The starting design was a 64-residue minibinder, modelled with its second and third helices lying against a DUF3293 domain-containing protein from an Acidimicrobiaceae bacterium.

Target: MREITEELWEEYLTARLDVLLPQGDRVELRDCGTEYFGARSAVVLTAWNPMGEEVDLEENERKNAELAMDLAALSVDFLPCIGSSADTSYREAGFIAFDLDEELAIGLLRKYRQLGYYFALGRTIECRLSDSDEKREVKEISTR

Starting binder: SEEEIKNDYGMTLKEAKEKIEKLLEEAKKSDDREFMIILVKAATNLYDVTGDPEFLYKALEVIK

Computed backbone of the complex, before any changes:
């Protein structure tokens, strides 16, 4: 069992979540939530760095490609999504998957040994843990 | 300087694009899961190095 420290929570809650669009533009999920995507529910998940433990790039890329294959097999709509630390020193490739059932999402997180994921609906984004009921709201980026 | 940039696999950018184009054509003919994983992995790495998502999106369309 892995405990989530307040420091790790802070990292999760301040991460940038950039959705990559087919034309090459990016949409920051904390800025718009799922409103840009027709207000569908969405899950952001990755296969990088199982259990928060750093692994080499080749393994991370392979596991994430396997995750893409799993999402495609479920026939859900999904796009590439990059999570990065607030200071931009760290990033993980992943995906945003739309209308993905929570039970299926948790199954994928367990397959890839991931500690948590993001759930978004409307302008609300929550970081949720895979092995507990813990969740915390990610603050949206103010419009100014 | 396209020829001077190498991906994390030691390939020039031109070599990487040519490989991915060949993988895309083969993927249209086959349902081999391992082949599709290699394609998506290579396309993701090219995006990471160049910032250009063209091949990543082509690869993701093929596996759908």
């Amino acid at each position: 069992m892995r405990e989530i420290t307040e420091e790790l929570w802070e990292e999760y809650l301040t991460a940038r979540l950039d959705v990559l669009l087919p034309q090459g533009d990016r949409v920051e999920l904390r800025d718009c939530g799922t409103e840009y995507f027709g207000a569908r529910s969405a899950v952001v998940l990755t296969a990088w760095n199982p259990m928060g433990e750093e692994v080499d790039l080749e393994e991370n890329e392979r596991k994430n490609a396997e995750l893409a294959m799993d999402l495609a097999a479920l026939s859900v709509d999904f796009l590439p999504c990059i999570g990065s630390s607030a200071d931009t020193s760290y990033r993980e490739a992943g995906f945003i998957a739309f209308d993905l059932d929570e039970e299926l999402a948790i199954g994928l997180l367990r397959k890839y040994r991931q500690l948590g994921y993001y759930f978004a609906l409307g302008r609300t984004i929550e970081c949720r843990l895979s092995d507990s009921d813990e969740k915390r709201e990610v603050k949206e980026i103010s419009t100014r | 300087s396209e020829e001077e940039i190498k991906n994390d696999y030691g390939m020039t950018l031109k070599e990487a694009k040519e490989k991915i184009e060949k993988l895309l054509e083969e993927a249209k003919k086959s349902d081999d899961r391992e082949f599709m994983i290699i394609l998506v992995k290579a396309a993701t790495n090219l995006y990471d190095v160049t910032g250009d998502p063209e091949f990543l999106y082509k690869a993701l369309e093929v596996i759908k």

All structures and binding effects described here were estimated by computation and would need experiments to confirm them.

Binder helix 2 ran along a target helix, with M36, I37 and V40 against the target's R62, A65, E66 and M69. The binder's E34, K41 and D48 formed salt bridges with target R62, E58 and R91, respectively. From helix 3, binder L56, Y57 and L60 covered a mostly nonpolar patch that included target L20, L21, P22, F78, P80 and F95, while I63 sat against target A68, M69 and A72. Every mutation below was made in the binder.

The first trial checked I37->H with Y57->L in silico, and the pair looked like a downgrade from the start. H37 added a hydrogen bond to the backbone of target R62 and touched A65. L57, however, lost the tyrosine's contact with target L20 and its hydrogen bonding to the L20 and L21 backbone, and the binder's E34 salt bridge disappeared. Either mutation could have been responsible, and the start remained the running best.

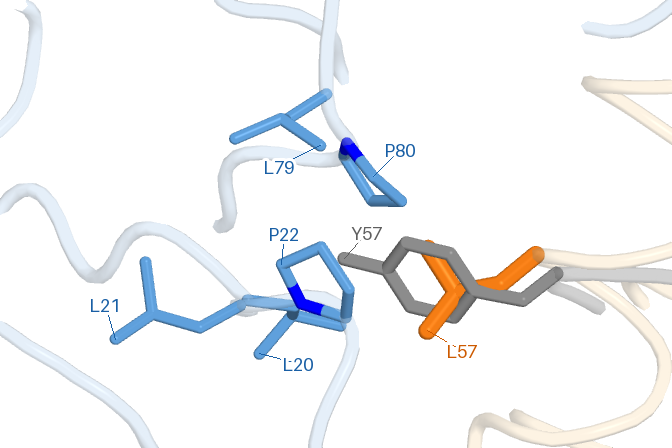
Y57->L beside target L20, L21, P22, L79 and P80, with the old side chain gray, the new one orange and the target's residues blue. In every panel, a dashed line is a polar contact in that particular model; the text goes by what most predictions agree on, which may be fewer bonds.

In silico, E34->I was expected to lower affinity for the target. The glutamate in helix 2 had paired with target R62, whereas isoleucine found no lasting partner. Binder Y9 gained contact with target E58 and E61, but that apparently did not make up for the salt bridge. E34 stayed.

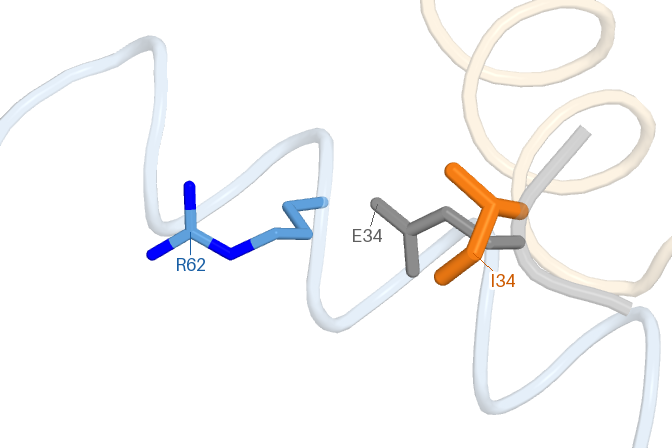
E34->I beside target R62.

The predicted binding outcome for I63->M, compared with the running best, was a large loss. Isoleucine had nestled against target A68, M69 and A72, and with methionine the complex could not be modelled reliably. A longer, more flexible side chain may have fitted poorly against this part of the target helix.

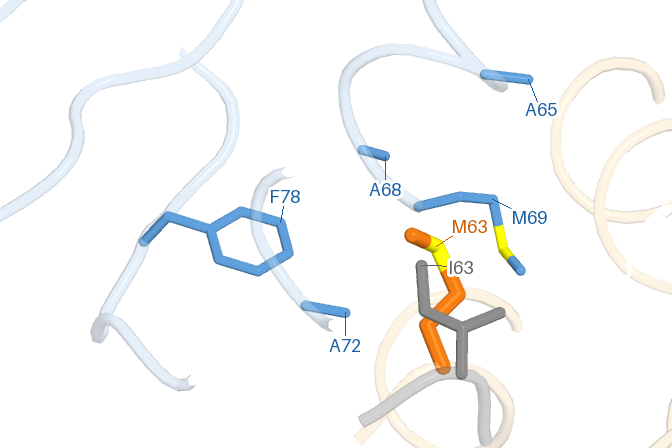
I63->M, laid onto the earlier design's pose, with target A65, A68, M69, A72 and F78.

When R33->G and Y57->W were introduced, the complex was predicted to be much weaker. Glycine only grazed target M69, where arginine had rested. Tryptophan touched just P22 of the patch that tyrosine had covered, and the binder moved on the target, taking its P53 away from target G24. Glycine can destabilize a helix and tryptophan needs more room, so both were plausible causes.

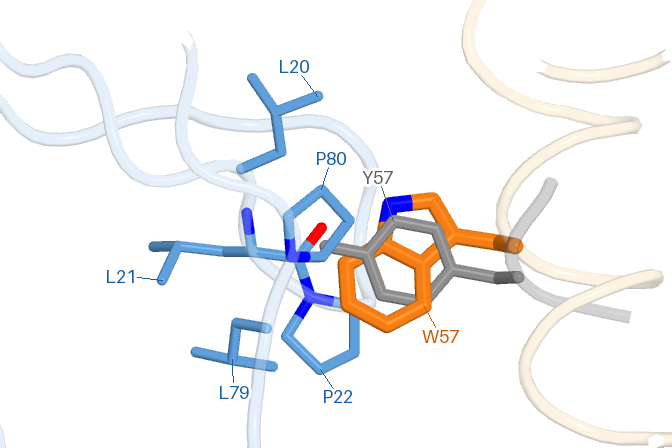
Y57->W with target L20, L21, P22, L79 and P80.

With I63->L in place, the binder was predicted to hold the target far more loosely. No dependable arrangement emerged to replace the contacts with target A68, M69 and A72. Leucine matches isoleucine in size but branches one carbon farther from the backbone. Together with the methionine result, this suggested that shape mattered here as well as hydrophobicity.

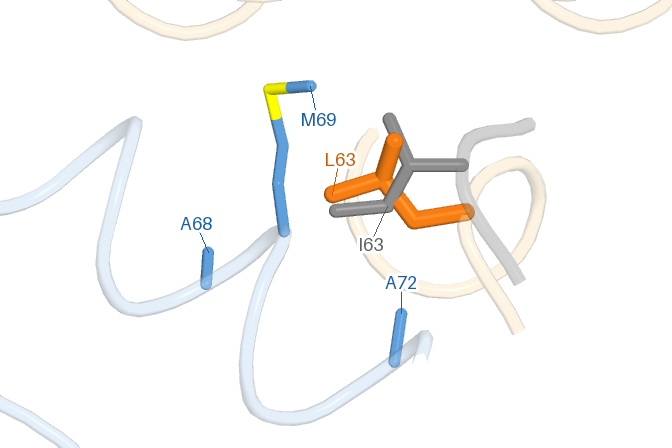
I63->L with target A68, M69 and A72.

Against the running best, I37->A, K41->E and L60->R were predicted to leave a much poorer binder. Its placement was uncertain, so only the old contacts offered clues. Alanine removed bulk beside target R62 and E66, glutamate put a negative charge near target E58 and E61, and arginine brought charge to the nonpolar F78, P80 and F95. Any of these could have hurt, and the start still stood.

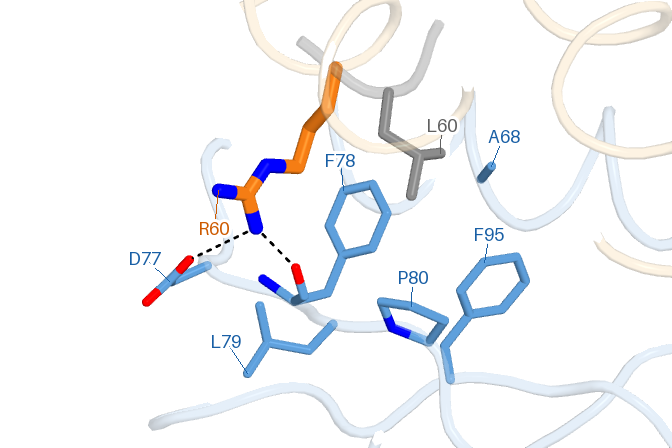
L60->R with target A68, D77, F78, L79, P80 and F95.

Checked in silico, Y57->F looked like an upgrade. Removing the hydroxyl ended the hydrogen bonding to the backbone of target L20 and L21, yet the ring still lay against L20, L21, P22 and P80. Burying a hydroxyl means stripping away its water, and those bonds may not have repaid that cost. This variant became the running best.

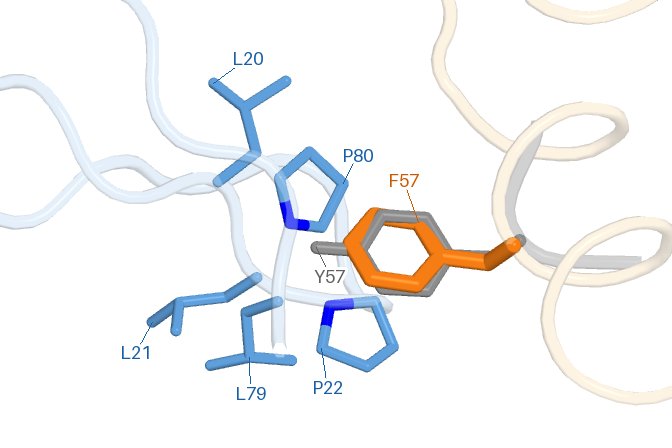
Y57->F with target L20, L21, P22, L79 and P80.

In silico, V40->L with F57->W was expected to reduce affinity. L40, in helix 2, kept target A65 and reached M69. W57 gained target L79 and a hydrogen bond to the L21 backbone but gave up L20, while binder L60 lost target F95. The larger side chains may have disturbed the neighbouring fit, and neither was kept.

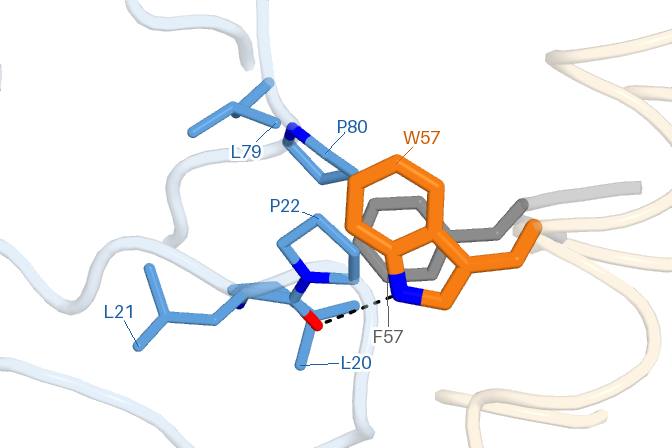
F57->W with target L20, L21, P22, L79 and P80.

For F57->K with K64->D, the computed binding outcome relative to the running best was a large loss. The binder could not be placed with any certainty. Lysine substituted a charge for the ring on the target's leucine and proline patch, a likely penalty. Aspartate replaced a terminal lysine that had touched target F78, and its share of the loss was unknown.

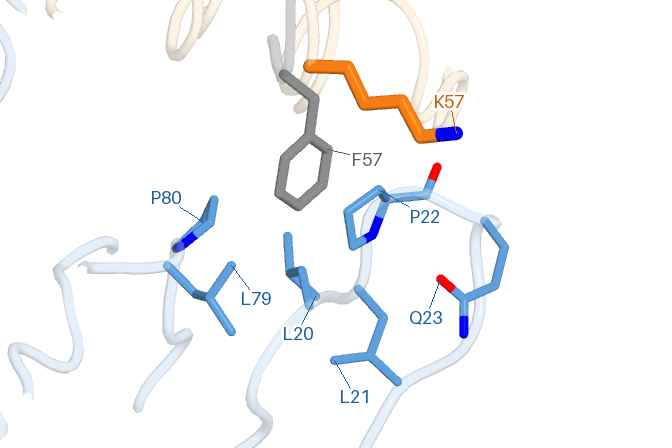
F57->K, laid onto the earlier design's pose, with target L20, L21, P22, Q23, L79 and P80.

When K41->L, Y47->F and K64->R were introduced, the modelled complex was tighter. L41 gave up the salt bridge to target E58 and contact with R62, but stayed against E61, which binder T44 now also touched. F47, in helix 2, lost the hydrogen bond to target R26 and lay against the nonpolar L20 and I82. R64 kept contact with target F78 and added a hydrogen bond to its backbone. No single mutation could be credited, and all three entered the running best.

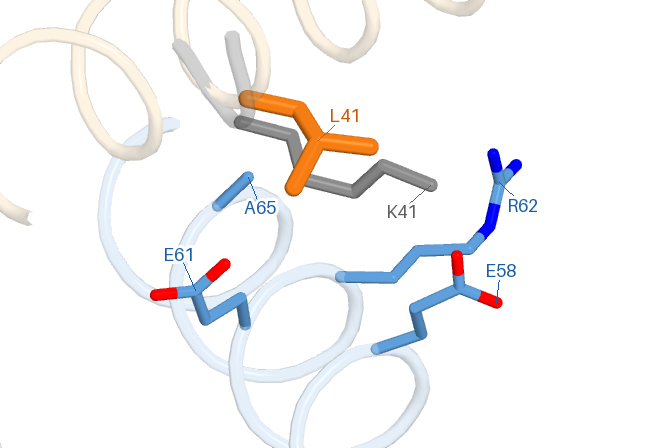
K41->L with target E58, E61, R62 and A65.

Once R33->H, L41->H and F57->M were made, the binder was predicted to grip more loosely. H33 still touched target M69 but lacked the salt bridge that arginine made with D70 in the running best. H41 added contact with target R62. M57 retained target P22 and P80 but lost L20 and L21, so reduced coverage of that patch was one possible cause. The set was dropped.

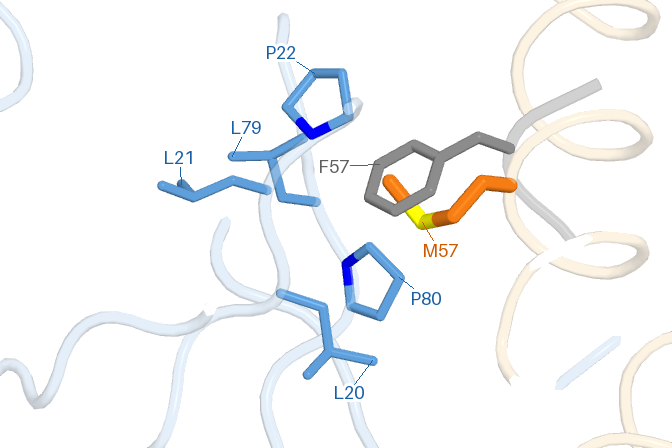
F57->M with target L20, L21, P22, L79 and P80.

Against the running best, R33->K with F47->E was predicted to give a far poorer binder. K33 lost target M69 and D70 while remaining near the like-charged K111. E47 formed a salt bridge with target R26 but abandoned L20 and I82, and binder L60 lost target F95. The new charge pair apparently could not offset these losses, and both mutations were discarded.

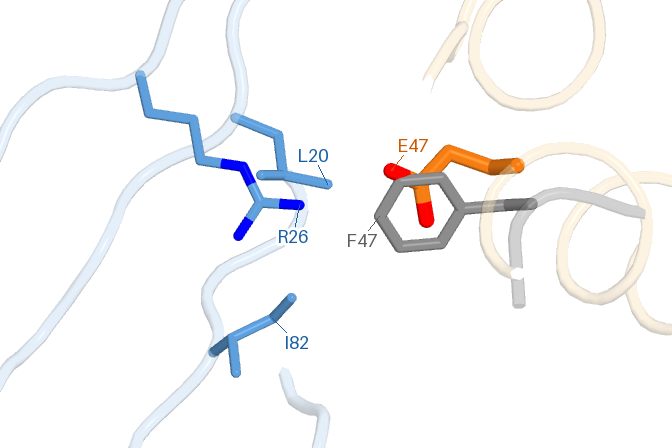
F47->E with target L20, R26 and I82.

Checked in silico, L41->Y looked like a downgrade. Tyrosine spread across target E58, E61 and R62, where leucine had touched only E61. The contacts did not explain the result, although they showed that touching more of the target was no guarantee of a better prediction. L41 stayed.

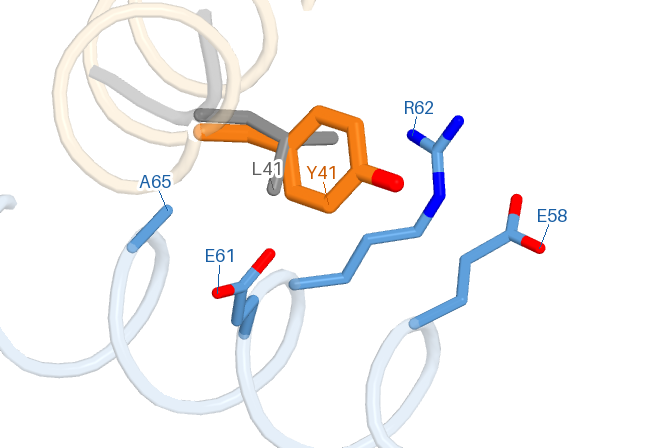
L41->Y with target E58, E61, R62 and A65.

In silico, E34->Q, L41->V and L60->E were expected to lower affinity sharply. No trustworthy complex was obtained. Glutamine removed the charge that had paired with target R62, valine shortened the side chain facing target E61, and glutamate introduced charge beside target F78, P80 and F95. Both charged replacements for L60 had now accompanied large losses, though neither was tested alone.

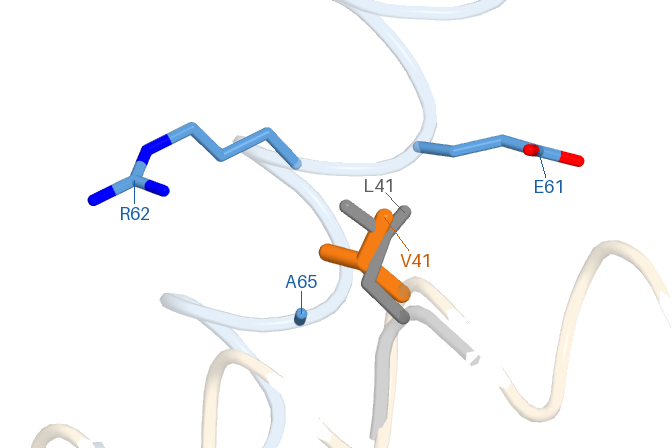
L41->V, laid onto the earlier design's pose, with target E61, R62 and A65.

The predicted binding outcome for L56->F with F57->L, set against the running best, was a large loss. Again the binder had no reliable position. These helix 3 neighbours had both touched target P80, with F57 also covering L20, L21 and P22. Exchanging them preserved composition but moved the ring, which suggested that the patch was sensitive to where the bulk sat.

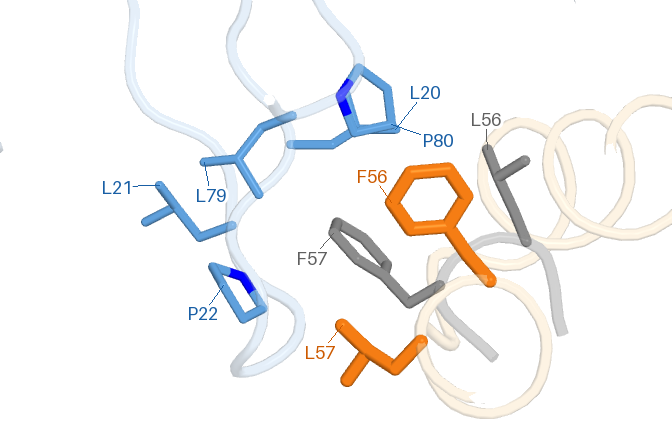
F57->L and L56->F with target L20, L21, P22, L79 and P80.

When A42->Y and L46->Y were introduced, the complex was predicted to be tighter. Neither helix 2 position made lasting contact with the target, before or after. Elsewhere, binder D8 met target L57, and binder Y9 lay against target E58 and hydrogen-bonded to E61. Binder R33 lost target M69 and D70, and binder T44 lost target E61. The tyrosines may have acted indirectly, by repositioning the loop that carried D8 and Y9. Both were kept.

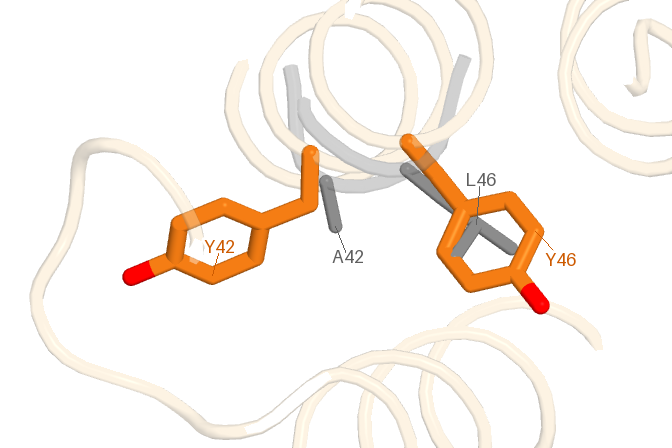
A42->Y and L46->Y, with no target residue close enough to be drawn.

That variant was the overall best, carrying K41->L, A42->Y, L46->Y, Y47->F, Y57->F and K64->R. It was predicted to bind far better than the start, through a confidently modelled interface.

Final binder: SEEEIKNDYGMTLKEAKEKIEKLLEEAKKSDDREFMIILVLYATNYFDVTGDPEFLFKALEVIR

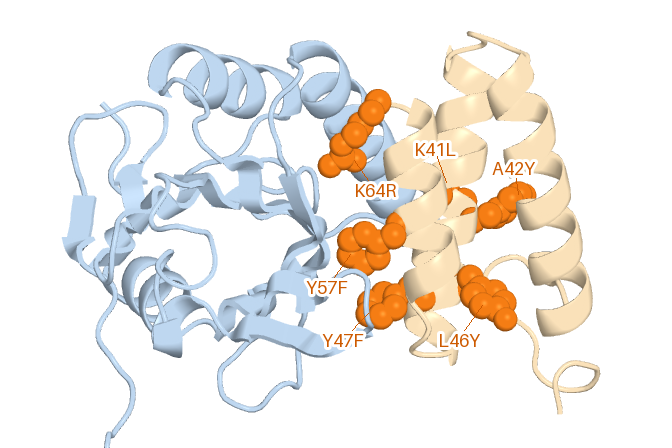
The whole final complex, with the target pale blue, the binder pale orange and the side chains that differ from the start as orange spheres.

For this target, the predictions favored well-fitted nonpolar side chains on binder helix 3: phenylalanine at 57 over target L20, L21, P22 and P80, isoleucine at 63 against target A68, M69 and A72, and leucines at 56 and 60 around target P80. On helix 2 they favored glutamate at 34, paired with target R62, alongside the retained M36, I37 and V40. Binder L41 against target E61, F47 against target L20 and I82, and R64 at the target F78 backbone were supported only as a group, as were the tyrosines at 42 and 46.

The predictions argued against methionine or leucine at binder position 63, isoleucine at 34 and tyrosine at 41. With less certainty, because other mutations came along, they also disfavored charge at 47, 57 or 60, and tryptophan, leucine or methionine at 57.